# Nanobody variants against a Chloroflexota YtkA-like domain-containing protein

Target sequence: MQVDFAFICDYADASNKINALGIGFDTIMAQKAPVKHPSFFLVIQMRATIVEAGEKNFEVHLIDDDGREIVPSLKGKINIPRPPAGTENTGRIAMRYDNIEFPNFGSYSIHIVVEGHEMVRIPLRVAQAPGPVTQ

Starting nanobody, numbered sequentially along the chain: QVQLQESGGGLVQSGGSLRLSCAASRNGPSINPNGWYRQAPGNQRELVASISSDGSTNYVDSVKGRFTISRDIAENTVYLQMNSLNPEDTAVYYCKGGLSGDWVTLDYWGKGTQVTVSS

Backbone model:
């Protein structure tokens, strides 16, 4: 199973195709920690062959650089249909994160895991904004 | 741990109205509420109303014309307006939700809210 793309962004939906705004979202700037961020979206497109058809467990984790989860993880299930002969299936998922509090400045990451295998790691940085320039 | 939270249940007289609400938990990954089910004692849980991502709705025949499902996208909340209630509507009402996208199959359920309709 392959990942065609995965990212975080300001808004997304997956009603038919992916509609996404603000792709390239990788850093949250704030004056002080803890940092509250109102929302962002996670998008992934996966590609599967016939031998990968069937029910799969998946998990999504948002962790800090010590490996600690800063919000509850998501546990979900997908059922990958059999592709037409000689082809592959693609599937897209969009997921909203709401009202996240980041305890500290630093490096974070979002991990998507399918059947115990990490499919993607998306880095996210929370950084202190520059102060006013005096010269 | 994602959760759905129902509210708005209670006791009402026959012919009355109630409005149920279901919101996804915040401070974490969100699920999308999309439907209402109910379960009376001794019965299986049954669909009452659902709303798809494109806004189209579906109702069980026994509630058509009396119940209306709606959604507030900004608040990630679904509602069930229940009018012309009768004692046969007495049940625990459960909110259902899920993820947006392809291949997603796991349903997420609220804890339920009691609706009791007296004659």
């Amino acid at each position: 199973m392959q990942v065609d793309f995965a990212f975080i962004c300001d808004y997304a939906d997956a009603s038919n195709k992916i509609n996404a705004l603000g792709i390239g979202f990788d850093t949250i700037m704030a004056q002080k920690a803890p940092v509250k961020h109102p929302s962002f979206f996670l998008v992934i497109q996966m590609r599967a062959t016939i031998v990968e058809a069937g029910e799969k467990n998946f998990e999504v984790h948002l962790i800090d650089d010590d490996g600690r989860e800063i919000v509850p993880s998501l546990k979900g299930k997908i059922n990958i249909p059999r592709p037409p002969a000689g082809t592959e299936n693609t599937g897209r998922i969009a997921m909203r994160y709401d009202n996240i509090e980041f305890p500290n400045f630093g490096s974070y990451s979002i991990h998507i895991v399918v059947e115990g295998h990490e499919m993607v790691r998306i880095p996210l940085r929370v950084a202190q904004a520059p102060g006013p320039v005096t010269q | 741990q994602v959760q759905l939270q129902e509210s708005g249940g209670g006791l009402v007289q026959s012919g009355g109205s109630l409005r149920l609400s279901c919101a996804a938990s915040r401070n974490g990954p969100s699920i999308n509420p999309n439907g209402w089910y109910r379960q009376a004692p001794g019965n299986q849980r049954e669909l009452v109303a659902s709303i798809s991502s494109d806004g189209s709705t579906n109702y069980v025949d026994s509630v058509k014309g009396r119940f209306t499902i709606s959604r507030d996208i900004a608040e990630n909340t679904v509602y069930l307006q229940m009018n012309s209630l009768n004692p046969e509507d007495t049940a625990v009402y459960y909110c259902k939700g899920g993820l947006s996208g392809d291949w997603v199959t796991l349903d997420y359920w609220g804890k339920g809210t009691q609706v009791t309709v007296s004659s």

All structures and binding changes here were computed by structure prediction, not measured.

## L99P and D102E

The CDR3 replacements L99P and D102E were predicted to hurt binding. L99 had packed against target F58, L74 and M95, whereas proline only grazed M95. E102 kept the aspartate's hydrogen bonds and salt bridge to target R92, so the lost hydrophobic packing was the likelier cause. The starting design remained the template.

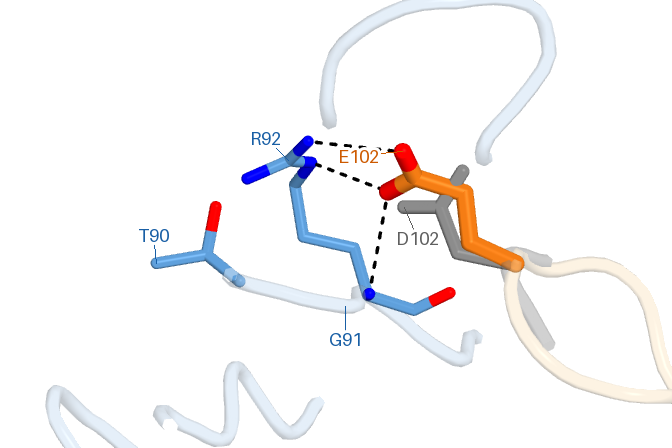
D102E beside target T90, G91 and R92, with the old side chain gray, the new one orange and target residues blue. Dashes in these pictures mark polar contacts in a single prediction; the text goes by what most predictions agree on, which may be fewer bonds.

## P29A, L99F and S100T

Modelled binding with P29A in CDR1 and L99F and S100T in CDR3 trailed that of the template. Alanine kept the proline's contact with target Y97 but lost L74 and M95. F99, although larger than leucine, no longer touched target F58, while T100 preserved the backbone hydrogen bond to target A94. Thinner hydrophobic packing may explain why the mutant was dropped.

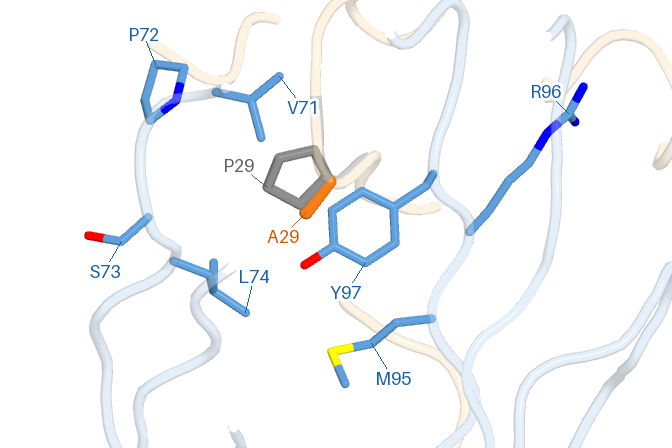
P29A near target L74, M95 and Y97.

## G28R and T105I

G28R in CDR1 and T105I in CDR3 seemed to leave predicted affinity where it was. R28 traded the glycine's backbone hydrogen bond with target D98 for packing on P72. I105 kept the backbone pairing with target K77 and added packing on E55, K77 and I78, but lacked the hydroxyl that had also bonded to K77. Gains and losses may have cancelled, and neither replacement was kept.

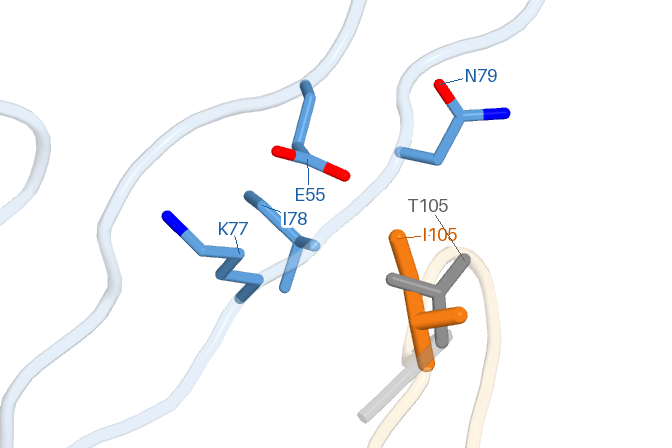
T105I with target E55, K77, I78 and N79.

## S30R, L99I and L106F

S30R in CDR1, with L99I and L106F in CDR3, was predicted to help binding. R30 kept the backbone pairing with target R96 and replaced the serine's hydrogen bond to D98 with a salt bridge, despite lying near the positive charge of R96. I99 held target L74 and M95 but lost F58. F106 reached F58, L74 and K75, keeping the leucine's contact with G76 but not K77. The salt bridge and the ring were both plausible contributors, and all three replacements entered the template.

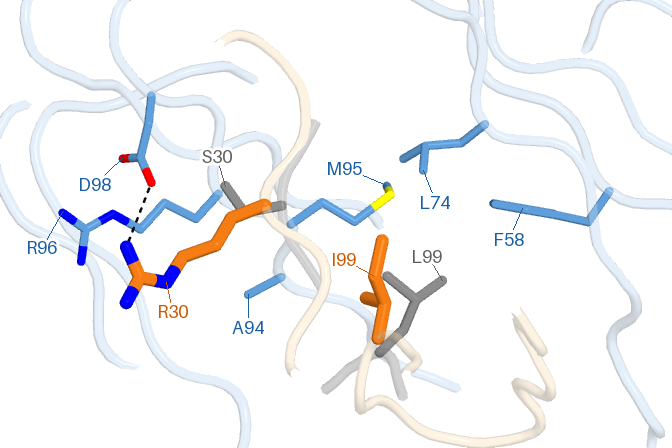
S30R and L99I with target F58, L74, M95, R96 and D98.

## G28Q and G101Q

Computed binding with G28Q in CDR1 and G101Q in CDR3 surpassed that of the template. Q28 gave up the backbone bond to target D98 and packed on P72. G101 had hardly touched the target, whereas glutamine packed on I93 and hydrogen-bonded to the backbone of A94. Binder W103 also gained target R47 and A48. Side chains in place of glycines may have filled unused space or steadied the loops, and both were carried forward.

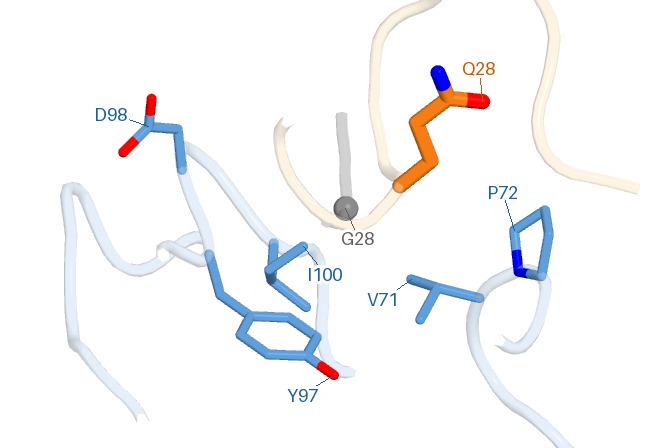
G28Q near target V71, P72, Y97 and D98.

## G98S and I99W

G98S and I99W, both in CDR3, left predicted affinity far lower. Binder position 98 made no lasting contact as either residue. W99 lay on target I93 and M95 instead of L74, and binder R30 lost its backbone bond to target R96. The bulky indole may have crowded the neighbouring CDR1, or serine may have restricted a backbone shape that glycine allowed. The template was unchanged.

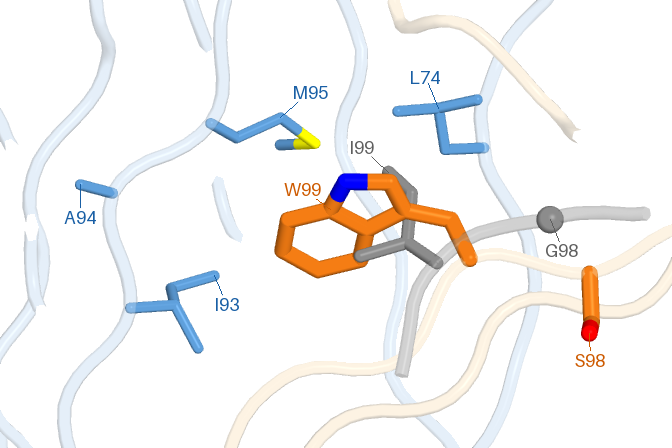
I99W and G98S with target L74, I93, A94 and M95.

## F106N

F106N in CDR3 appeared to hurt modelled binding. The ring had covered target F58, L74, K75, G76 and M95. Asparagine instead bonded to the backbone of K77 and packed on I78, and the nanobody shifted, rearranging its CDR1 contacts. The penalty may have reflected that shift more than the missing ring itself. F106 stayed.

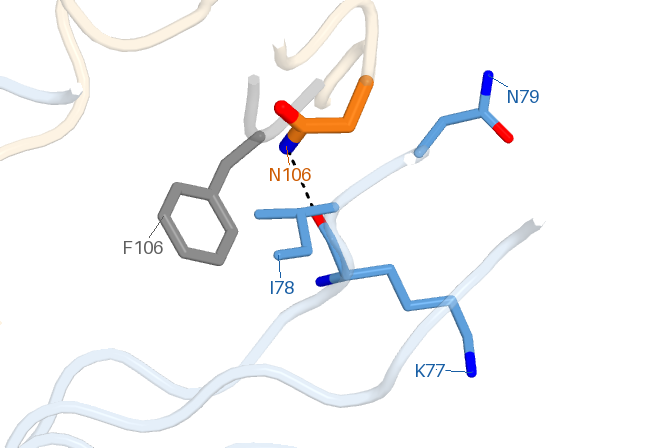
F106N near target K77, I78 and N79, with the old binder laid onto the new pose.

## R30T and I31Y

With R30T and I31Y in CDR1, predicted binding fell far behind that of the template. Threonine lost both the salt bridge to target D98 and the backbone bond to R96. Y31 packed on target L74, which isoleucine had only brushed, but binder I99 lost its own contact there. Lost anchoring and crowding around L74 could each have contributed, and neither replacement was retained.

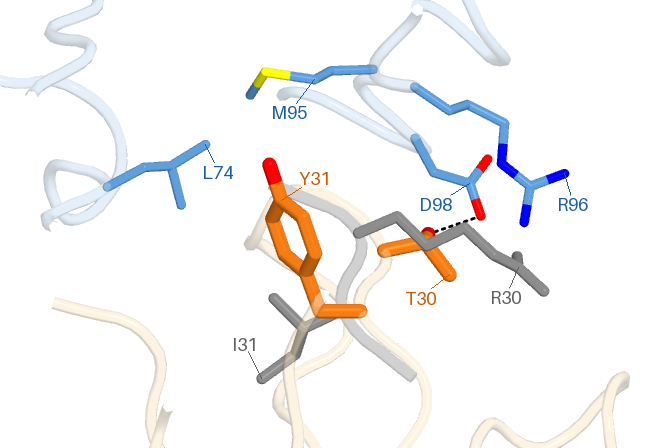
R30T and I31Y with target L74, M95, R96 and D98.

## F106L

Restoring the CDR3 leucine with F106L seemed to leave computed affinity about the same. Leucine kept target L74 and G76 while giving up F58, K75 and M95. The ring's extra reach therefore appeared dispensable, which suggested that its introduction had not driven the earlier gain. The template kept F106.

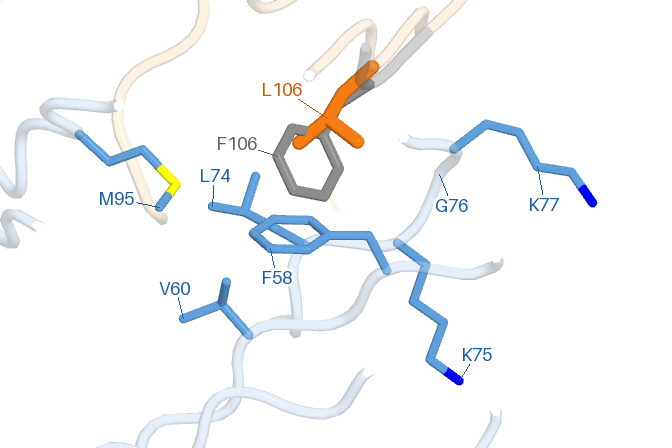
F106L among target F58, L74, K75, G76 and M95.

## I31V and D102Y

I31V in CDR1 and D102Y in CDR3 were together predicted to weaken binding. Valine, like isoleucine, made only glancing contact with target L74. Y102 still packed on target G91 but lost the aspartate's hydrogen bond to the R92 backbone. That loss, along with the removal of a negative charge near an arginine, was the more evident explanation. The mutant was set aside.

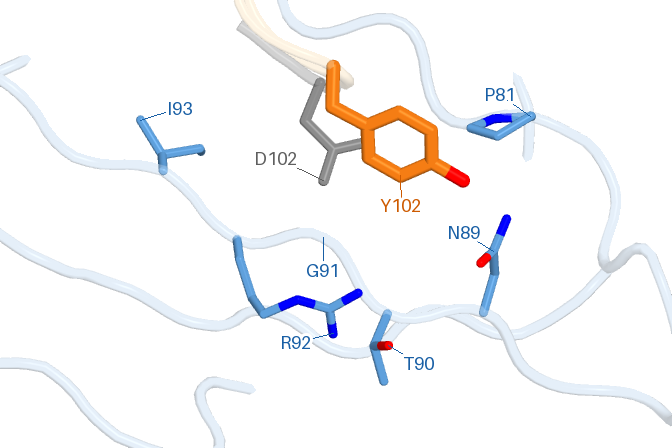
D102Y beside target T90, G91 and R92.

## V104F

Modelled binding by the CDR3 mutant V104F exceeded that of the template. Phenylalanine kept the valine's contacts with target F58, I78 and I93 and extended to M46 and R92. Binder D102 regained its salt bridge with target R92, and binder Q101 reached target A14. The ring probably filled a largely hydrophobic site that valine had only partly occupied. This mutant became the template.

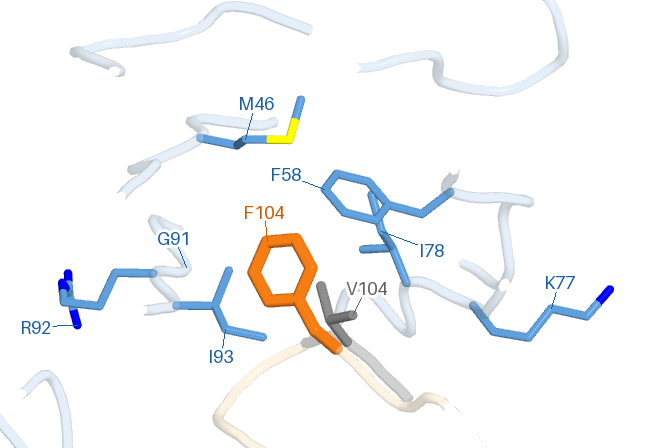
V104F among target M46, F58, I78, R92 and I93.

## F106S

F106S in CDR3 apparently left predicted affinity unchanged. Serine gave up the packing on target F58, L74, K75 and G76 and hydrogen-bonded to the K75 backbone, while binder W103 and T105 gained contacts with target N79. Unlike asparagine, this polar residue did not move the nanobody, perhaps because it was smaller or because binder F104 now steadied the loop. It was not adopted.

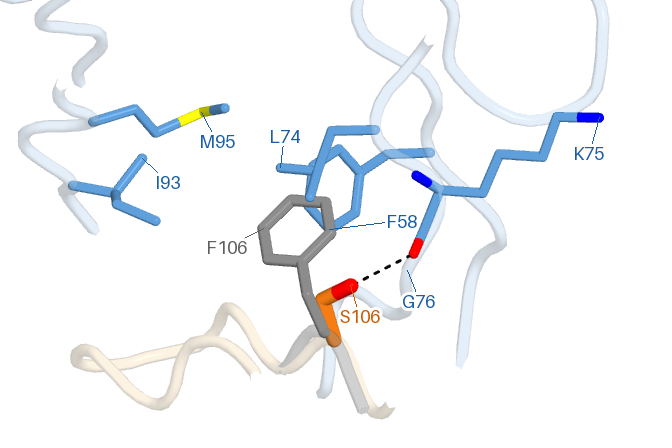
F106S near target F58, L74, K75 and G76.

## Q101L

Q101L in CDR3 seemed not to matter for computed binding. Leucine packed on target A14 and I93 as glutamine had, but lost the hydrogen bond to the A94 backbone. Any benefit from this position thus probably came from having a side chain there, rather than from that bond. Q101 remained.

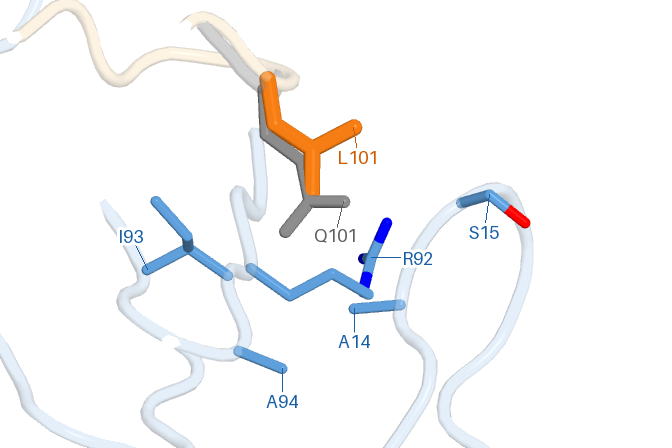
Q101L with target A14, I93 and A94.

## I99D, D102N and T105A

With I99D, D102N and T105A in CDR3, predicted binding trailed that of the template by a wide margin. D99 lost the packing on target L74, a hydrophobic surface ill suited to a charge. Neutral N102 lost the salt bridge and hydrogen bond to target R92, and A105 lost the backbone pairing with target K77. The nanobody also shifted. No single replacement could be blamed, and none was kept.

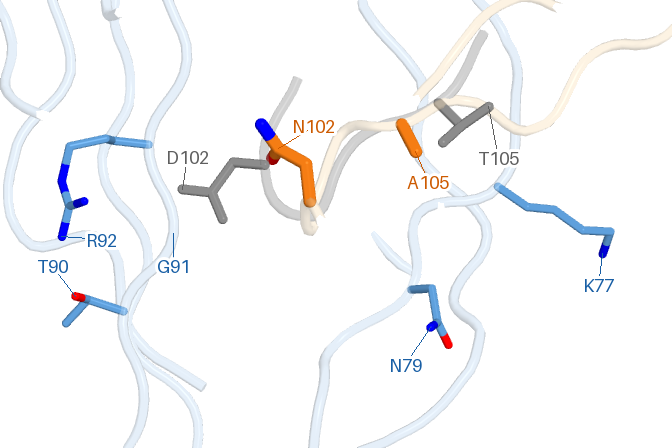
D102N and T105A with target K77, N79, G91 and R92.

## R30I and F104V

R30I in CDR1 and F104V in CDR3 appeared to lower modelled affinity. I30 kept the backbone bond to target R96 and packed on D98, but could not form a salt bridge. V104 withdrew from target M46 and R92, and binder D102 lost its salt bridge too. Undoing the favorable V104F could alone have explained the drop, so the cost of R30I remained uncertain. The template stood.

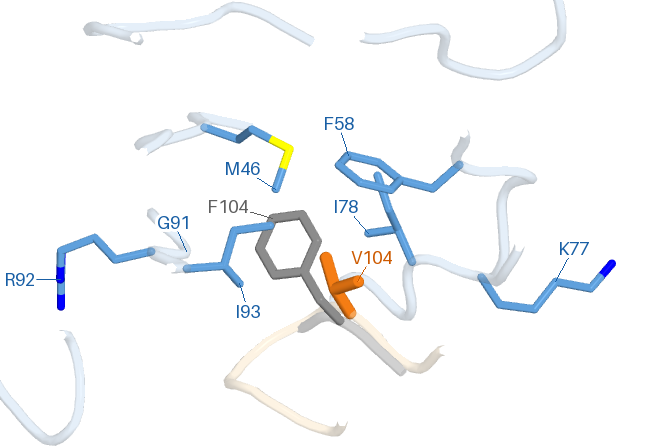
F104V among target M46, F58, I78, R92 and I93.

## Final design

The best design carried G28Q, S30R, L99I, G101Q, V104F and L106F. Its interface was confidently modelled, and it was predicted to bind far better than the starting nanobody.

Final sequence: QVQLQESGGGLVQSGGSLRLSCAASRNQPRINPNGWYRQAPGNQRELVASISSDGSTNYVDSVKGRFTISRDIAENTVYLQMNSLNPEDTAVYYCKGGISQDWFTFDYWGKGTQVTVSS

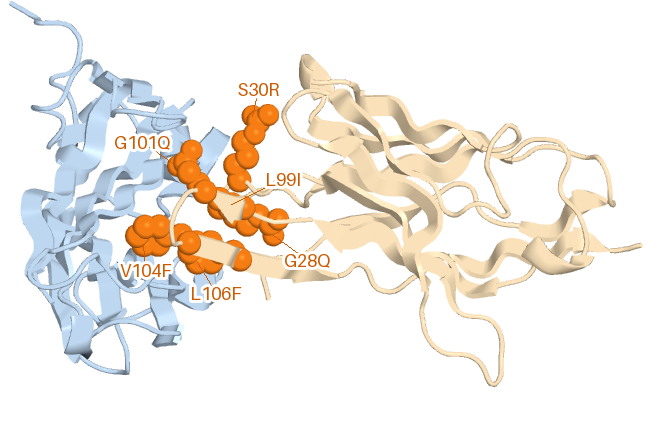
The final complex, with the target pale blue, the binder pale orange and side chains that differ from the start as orange spheres.

## What the predictions favored

The predictions favored a CDR3 paired with the target's strand backbone, through binder W103 to target N79 and binder T105 to target K77. W103, never replaced, also packed broadly around target M46, I80 and P81. The clearest single preference was phenylalanine over valine at binder 104, against target M46, F58, I78 and I93.

Other preferences came from combined replacements and were less certain. Binder P29 and a medium aliphatic residue at 99 suited the hydrophobic surface around target L74. Complementary charges were favored on either side, with binder R30 facing target D98 and binder D102 facing target R92. Binder 101 accepted glutamine or leucine against target I93, and binder 106 tolerated phenylalanine, leucine or serine.

The predictions argued against asparagine at binder 106 and, more tentatively, against proline, aromatics or aspartate at 99, tyrosine at 31, and removing the charge at 30 or 102.